# Reading a minibinder interface with a Streptomyces TIR domain-containing protein

Target sequence: MDYEWDVFISYSHRGHVKDWVKNHFQEELTKSLWDVLPDDPRIFVDYEIPNGTHWPEKLEDALLKSRCLVAIWSPPYFRSEWCMAEWVSMRMRQAALQEANGQAPTLIYPIRFADGDHFHPDAKATQQCRDLSKYGHDREQFRDTPDYMDFQKEMRTVAEEIAELLACTPEWQAGWPVDRPDAFTKVPQSRLPRL

Starting binder sequence: SVNFLRQLIRFAILGPGGEPLDWAYEVIKEEMPDNLDEAKELYKILNTDDYNKLTDAQRLKLFKKVESYILNGDYSGMLRVIKEYVEEKKQ

Structure prediction before any mutation:
């Protein structure tokens, strides 16, 4: 067994993020990674709404076989048990590597994404992750705007930074830690108290 | 819902800091409506430089120490343990 994916794209299916990822981000990331990686980039992203109880196993398997996580941080991200579990799982992997080796590589590439009206620029927050909020237009017509060329330039830098992160990922191990969102709360077809 | 709150607090403890912590805090307040003072104190501690110096391994160990307090609704106990841990690691 080995890694199957270089990048796992973690994002909330609520709001504009899904269409933005589907229409713009995934394509531009793939093209840009193609330019900087020695092999074809392998990117996992799930656009489907889960059917039945096997969704967690499919996502868990993909996550366990991914080198790094690209986290699209939008406000709905923090209301998604699955997004938080994906992020926490990779932090748990970093913690395991820290314990074993005294240090750990960075395995998470966070991207700030939000509707511009919901963000106040904060130099500290923006300095901690790449901010693509300015380019957060989910409609296909974004491609025809002057900002799209700037978005493409940003995506080249993003790909270079991800490639640096990927160069430091550890050899694959069976049994990477995973946070399972349904470990306590899973009842088939049940919703938990969060409206 | 106590499990969801546990997941939120774990995210915050292991967390990215900065704006993602702000967003997680808004959701934590919704999950702890009767303990807003404790939620605010958690947010303040996690947003300090001393806390942000903790490694991922230290943060995971800290979460393991507080998990039962969260599950039992003992947020004052959770906060005390976090404060003691951060103070211990400053030295």
């Amino acid at each position: 067994m080995d890694y199957e994916w270089d990048v796992f794209i973690s994002y909330s299916h609520r709001g504009h993020v899904k269409d933005w990822v589907k229409n713009h981000f995934q394509e531009e990331l793939t093209k840009s990674l193609w330019d900087v990686l020695p092999d074809d980039p392998r990117i996992f992203v799930d656009y489907e709404i889960p059917n039945g109880t096997h969704w967690p196993e499919k996502l868990e398997d993909a996550l366990l076989k991914s080198r790094c996580l690209v986290a699209i941080w939008s406000p709905p991200y923090f209301r998604s048990e699955w997004c938080m579990a994906e992020w926490v799982s990779m932090r748990m992997r970093q913690a395991a590597l820290q314990e074993a080796n005294g240090q750990a590589p960075t395995l998470i590439y966070p991207i700030r994404f939000a509707d511009g009206d919901h963000f106040h620029p904060d130099a500290k927050a923006t300095q901690q992750c790449r901010d693509l909020s300015k380019y957060g237009h989910d409609r296909e017509q974004f491609r025809d705007t002057p900002d799209y060329m700037d978005f493409q330039k940003e995506m080249r830098t993003v790909a270079e930074e991800i490639a640096e992160l990927l160069a430091c990922t550890p050899e694959w191990q069976a049994g990477w830690p995973v946070d399972r969102p349904d470990a306590f709360t899973k009842v088939p077809q049940s919703r938990l108290p969060r409206l | 819902s106590v499990n969801f709150l546990r997941q939120l607090i774990r995210f915050a403890i292991l967390g990215p800091g900065g704006e993602p912590l702000d967003w997680a805090y808004e959701v934590i307040k919704e999950e702890m409506p009767d303990n807003l003072d404790e939620a605010k104190e958690l947010y303040k501690i996690l947003n300090t430089d001393d806390y942000n110096k903790l490694t991922d391994a230290q943060r995971l160990k800290l979460f393991k120490k507080v998990e039962s307090y969260i599950l039992n609704g003992d947020y004052s106990g959770m906060l005390r343990v976090i404060k003691e841990y951060v103070e211990e690691k400053k030295q």

The site on this TIR domain-containing protein has a hydrophobic patch (W73, F78, M84, W87) bordered by charges (R79, E81, R91, R112, D179). Our 91-residue binder meets it with helices 1, 2 and 5 and the loop after helix 1. Every residue named here with a number above 70 is the target's, and the rest are the binder's.

All structures and binding outcomes here are computed, not measured. Each candidate is built on and compared with the reference, the best design so far.

## 1. Q7T and W23Q

Binder Q7 in helix 1 grazes target E81, while W23 in helix 2 rests against W73, S74, P75 and F78. What affinity change should we expect from Q7T with W23Q?

None to speak of, so the reference stays. The binder shifts, T7 makes only glancing contacts, and Q23 meets F78 and F119. New backbone hydrogen bonds from helix 5 to Q98 may offset the lost ring.

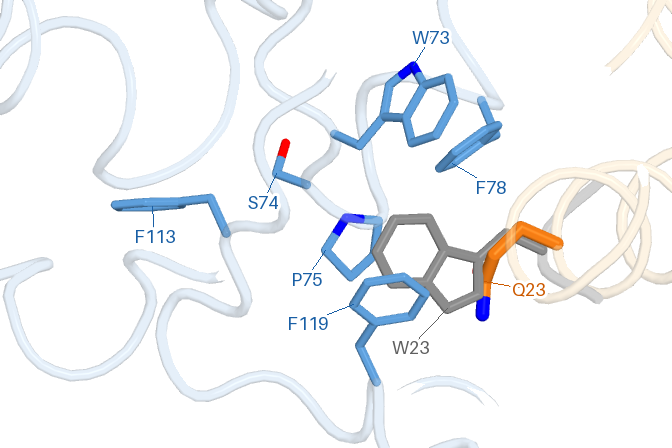
W23Q, with the old side chain gray, the new one orange, and target residues including W73, F78 and F119 blue. The close-ups each come from a single predicted structure, whose polar contacts are dashed; the text follows the consensus of the predictions, so the two can differ.

## 2. V27H

V27 in helix 2 nestles against target F78 and R79. Does V27H hurt binding?

Yes, predicted binding suffers badly, and the binder cannot be placed reliably. A larger, polar ring probably fits poorly here.

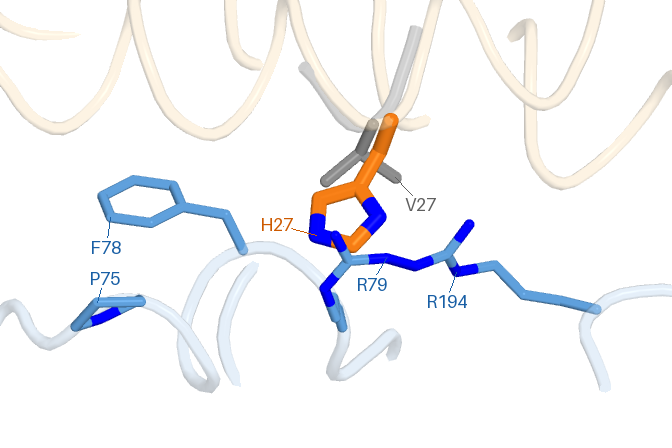
V27H overlaid on the earlier design's pose, near target F78 and R79.

## 3. F4Y and V27R

F4 in helix 1 touches target E81 and M84. Suppose we combine F4Y with V27R, beside F78 and R79. Is that an upgrade?

No, a large predicted downgrade. In a shifted pose, Y4 keeps only E81 and R27 finds no lasting partner. Repulsion from R79 is plausible, though either replacement could contribute.

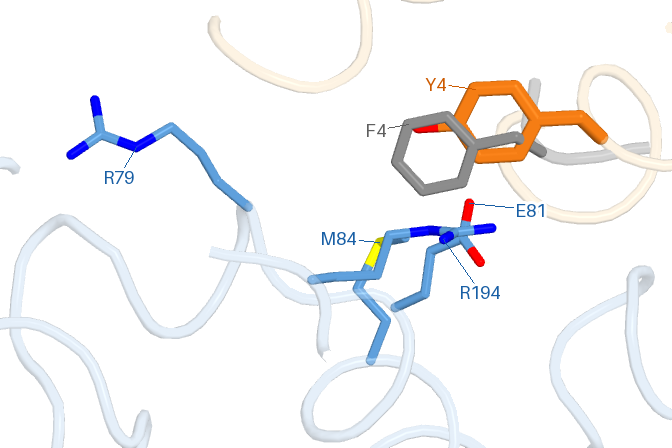
F4Y beside target R79, E81 and M84.

## 4. F4L and F11M

Further along helix 1 from F4, F11 sits among target F78, M84 and W87. Tighter or looser after F4L and F11M?

Much looser, by prediction. M11 keeps those neighbors, but L4 only skims the surface and binder L8 leaves M84. One or both rings may supply packing that the replacements cannot.

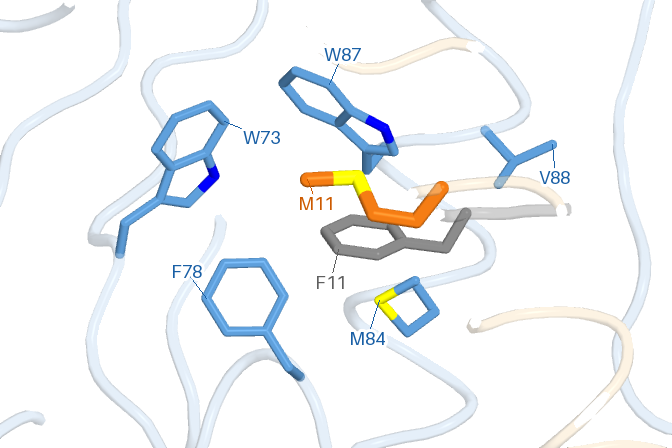
F11M among target F78, M84 and W87.

## 5. G15V and P20G

In the binder's loop, G15 brushes target W87 and R91, and P20 lies against W73 and F78. Would G15V with P20G raise or lower binding?

Raise it, the prediction says, and both enter the reference. V15 leans on W87, G20 makes little contact, and the binder shifts, bringing L14 against V88. Added surface and a freer loop might each help.

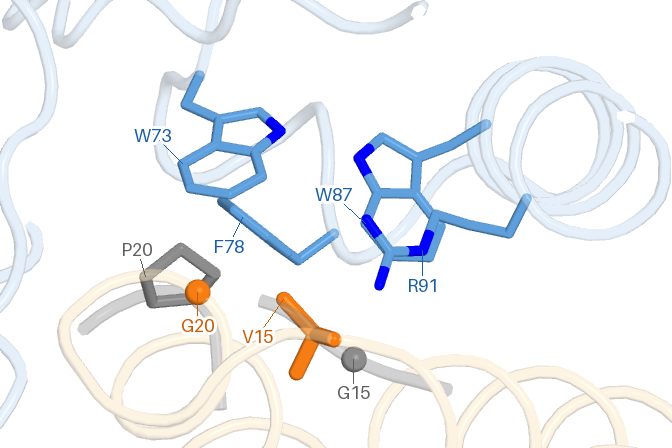
G15V and P20G with target W73, F78, W87 and R91.

## 6. Q7Y and D56Y

Q7 now hydrogen-bonds to the backbone of target P181. D56 in helix 5 forms a salt bridge with R91 and a hydrogen bond with Q94. Does a candidate with Q7Y and D56Y retain less affinity?

Yes, far less is predicted. The binder sits differently, with Y7 against P181 and Y56 against M92. Those contacts apparently cannot repay the lost polar bonds.

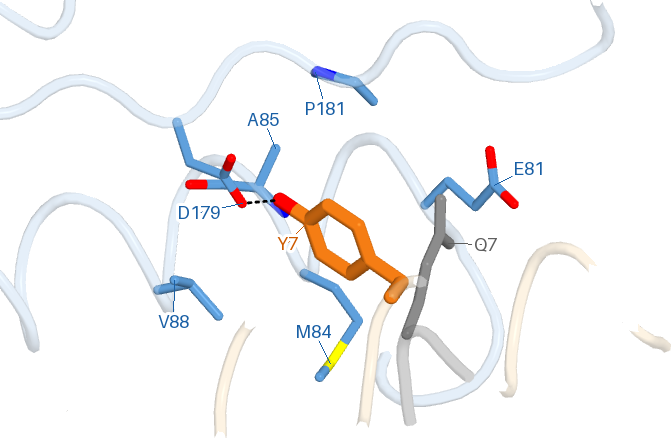
Q7Y near target E81, D179 and P181.

## 7. L60Y

L60 in helix 5 rests on target M92. What is the expected affinity change for L60Y?

A large decrease, with no dependable pose. Tyrosine may be too bulky or polar for this spot.

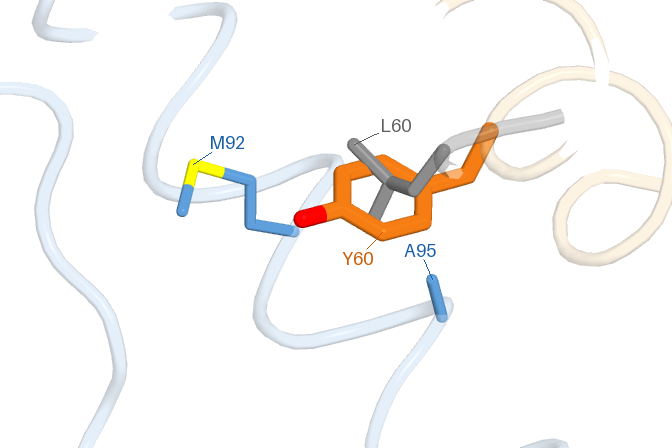
L60Y beside target M92 and A95.

## 8. F4N and V27D

F4 now touches target R79 and E81, while V27 still meets F78 and R79. Do F4N and V27D hurt binding?

Yes, severely in the prediction, and no convincing arrangement emerges. Aspartate might seem a natural partner for R79, but losing two hydrophobic side chains probably outweighs any attraction.

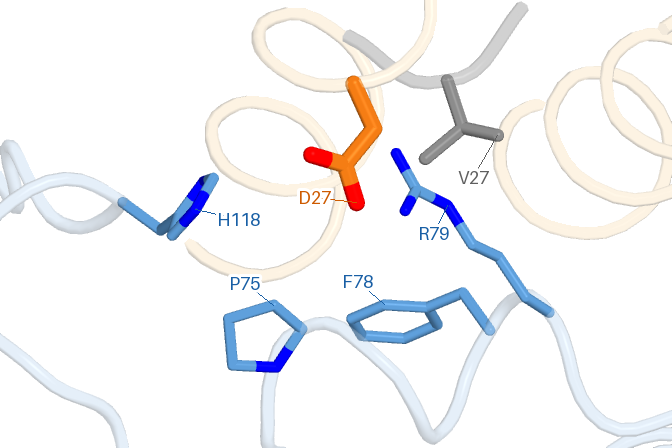
V27D near target P75, F78 and R79.

## 9. Q7R and W23I

Q7 contacts target E81 and P181, and W23 covers P75, F78 and F119. Would swapping in Q7R and W23I be an upgrade?

No, the computed result is a wash, and neither is kept. R7 forms salt bridges with D179 and D182 and a hydrogen bond to the R180 backbone, while I23 gives up P75. Gain and loss may cancel.

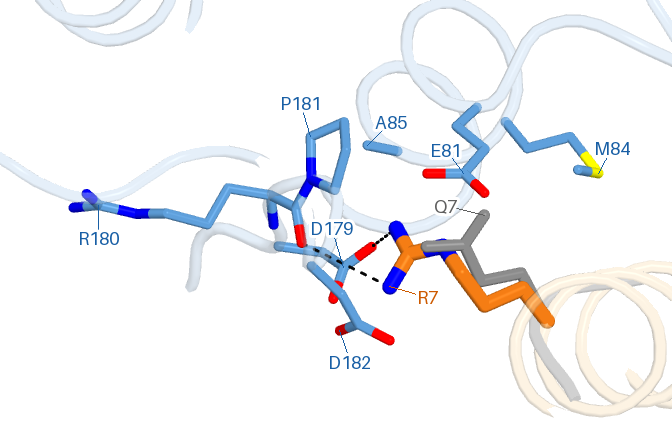
Q7R with target D179, R180 and D182.

## 10. W23F and Y43D

W23 has those same partners, and Y43 in helix 3 just reaches target K124. Tighter or looser after W23F and Y43D?

Neither, as modelled, so the reference stands. F23 meets W73, F78, R112 and A114, D43 has no stable contact, and binder E19 loses its salt bridge to R112. The smaller ring seems serviceable.

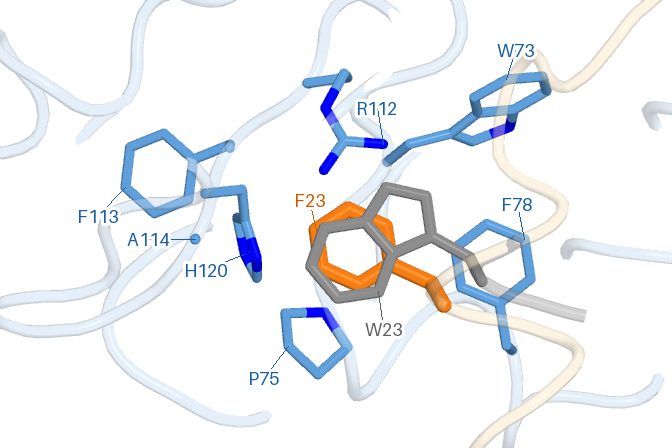
W23F among target W73, F78, R112 and A114.

## 11. Q7K and F11I

Q7 holds target P181, and F11 lies against F78, M84 and W87. Should Q7K with F11I raise or lower binding?

Lower it sharply, by prediction, leaving the pose uncertain. Branched isoleucine may fill the ring's space poorly, although lysine could share the blame.

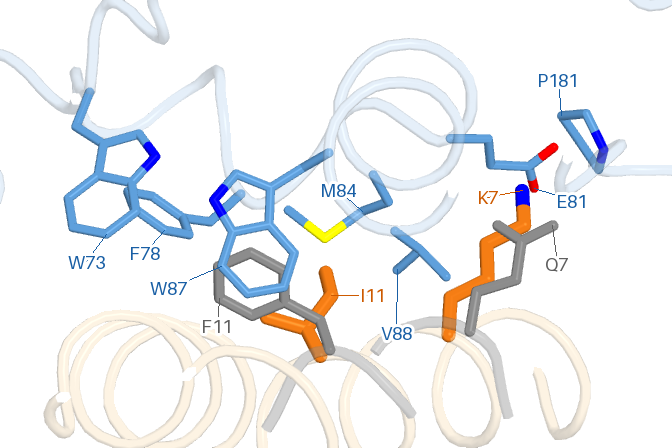
Q7K and F11I overlaid on the earlier design's pose, near target F78, M84, W87 and P181.

## 12. R6F and W23M

R6 in helix 1 lightly touches target P181, while W23 spans P75, F78 and F119. Do R6F and W23M leave less affinity?

Yes, predicted affinity falls. F6 finds F184, but M23 keeps only F78, so thinner packing at position 23 may be responsible.

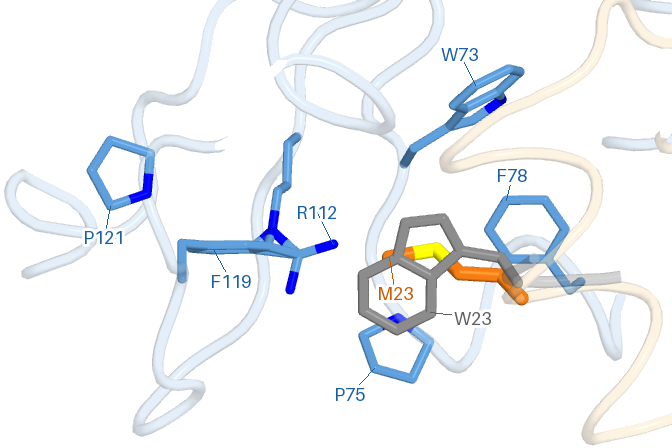
W23M near target P75, F78 and F119.

## 13. Q7R and R10A

Q7 meets target E81 and P181. One helical turn away, R10 touches V88 and pairs with D179. What change do we expect from Q7R with R10A?

A predicted increase, and this candidate becomes the reference. The pose shifts. R7 forms salt bridges with E81 and D179, lies along M84, A85 and V88, and hydrogen-bonds to the R180 backbone. Binder R6 also pairs with D179. Small A10 may make room for R7, but neither replacement is tested alone.

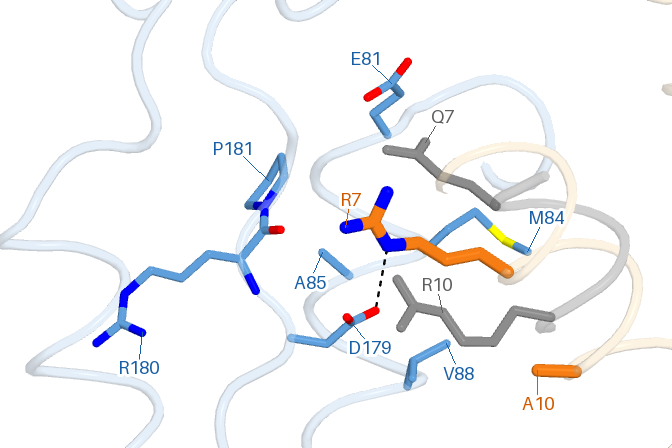
Q7R and R10A with target E81, V88, D179 and R180.

## 14. F4E and V27D

F4 and V27 both touch target R79, and V27 also meets F78. Do F4E and V27D hurt binding?

Yes, predicted binding drops steeply, with no trustworthy pose. Again, acids seem poor substitutes for nonpolar contact, and target E81 might also repel E4.

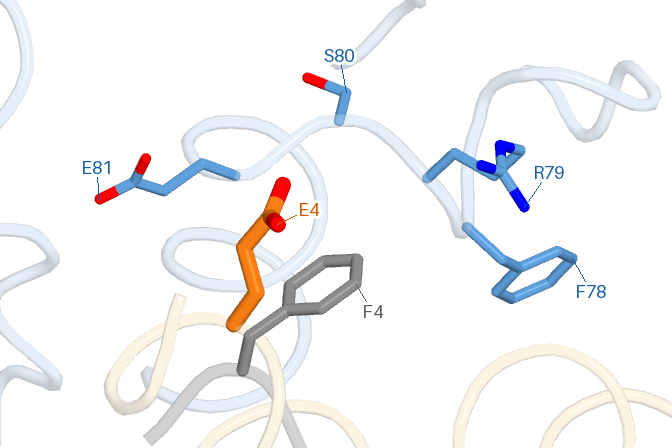
F4E beside target R79 and E81.

## 15. V15Q

V15 in the loop lies against target W73 and W87. Would V15Q be an upgrade?

Yes, a predicted upgrade, and it is kept. Q15 retains both tryptophans, and binder W23 regains W73. Glutamine may lie more comfortably along the rings, but such similar contacts do not fully explain the gain.

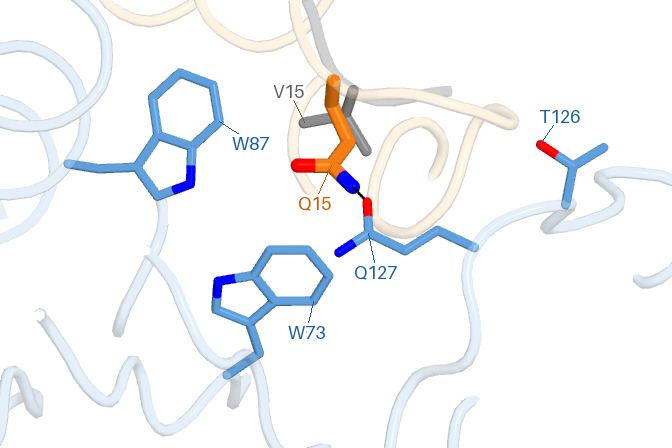
V15Q with target W73 and W87.

## What this target wants

The best design carries Q7R, R10A, G15Q (by way of valine) and P20G. It ranks far above the start in predicted binding, with a confidently modelled interface.

Final sequence: SVNFLRRLIAFAILQPGGEGLDWAYEVIKEEMPDNLDEAKELYKILNTDDYNKLTDAQRLKLFKKVESYILNGDYSGMLRVIKEYVEEKKQ

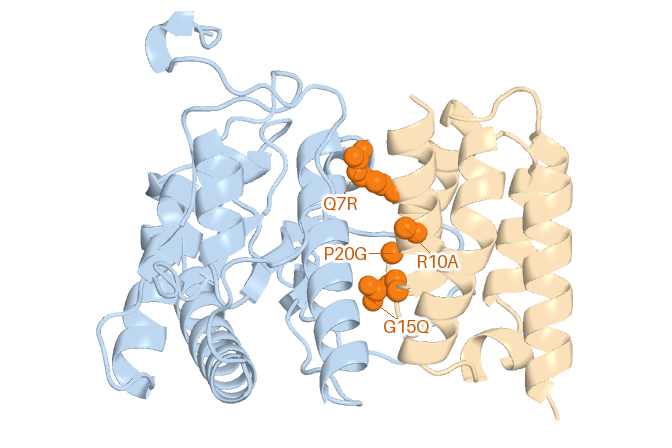
The final complex, with the target pale blue, the binder pale orange, and side chains that differ from the start as orange spheres.

The predictions favor a hydrophobic center, with binder F11 against target W73, F78, M84 and W87, F4 nearby, and compact V27 against F78 and R79. The case for both phenylalanines rests on paired replacements. Position 23 seems more forgiving, though tryptophan remains. In the loop, glutamine outperforms valine at 15, with glycine at 20.

Around that center, they favor complementary charges: binder R6 and R7 toward target D179, accompanied by a small residue at 10, and E19, E30 and D56 toward R112, R79 and R91 respectively. They argue against histidine or charge at 27, tyrosine at 60, and trading the polar bonds at 7 and 56 together for aromatic bulk.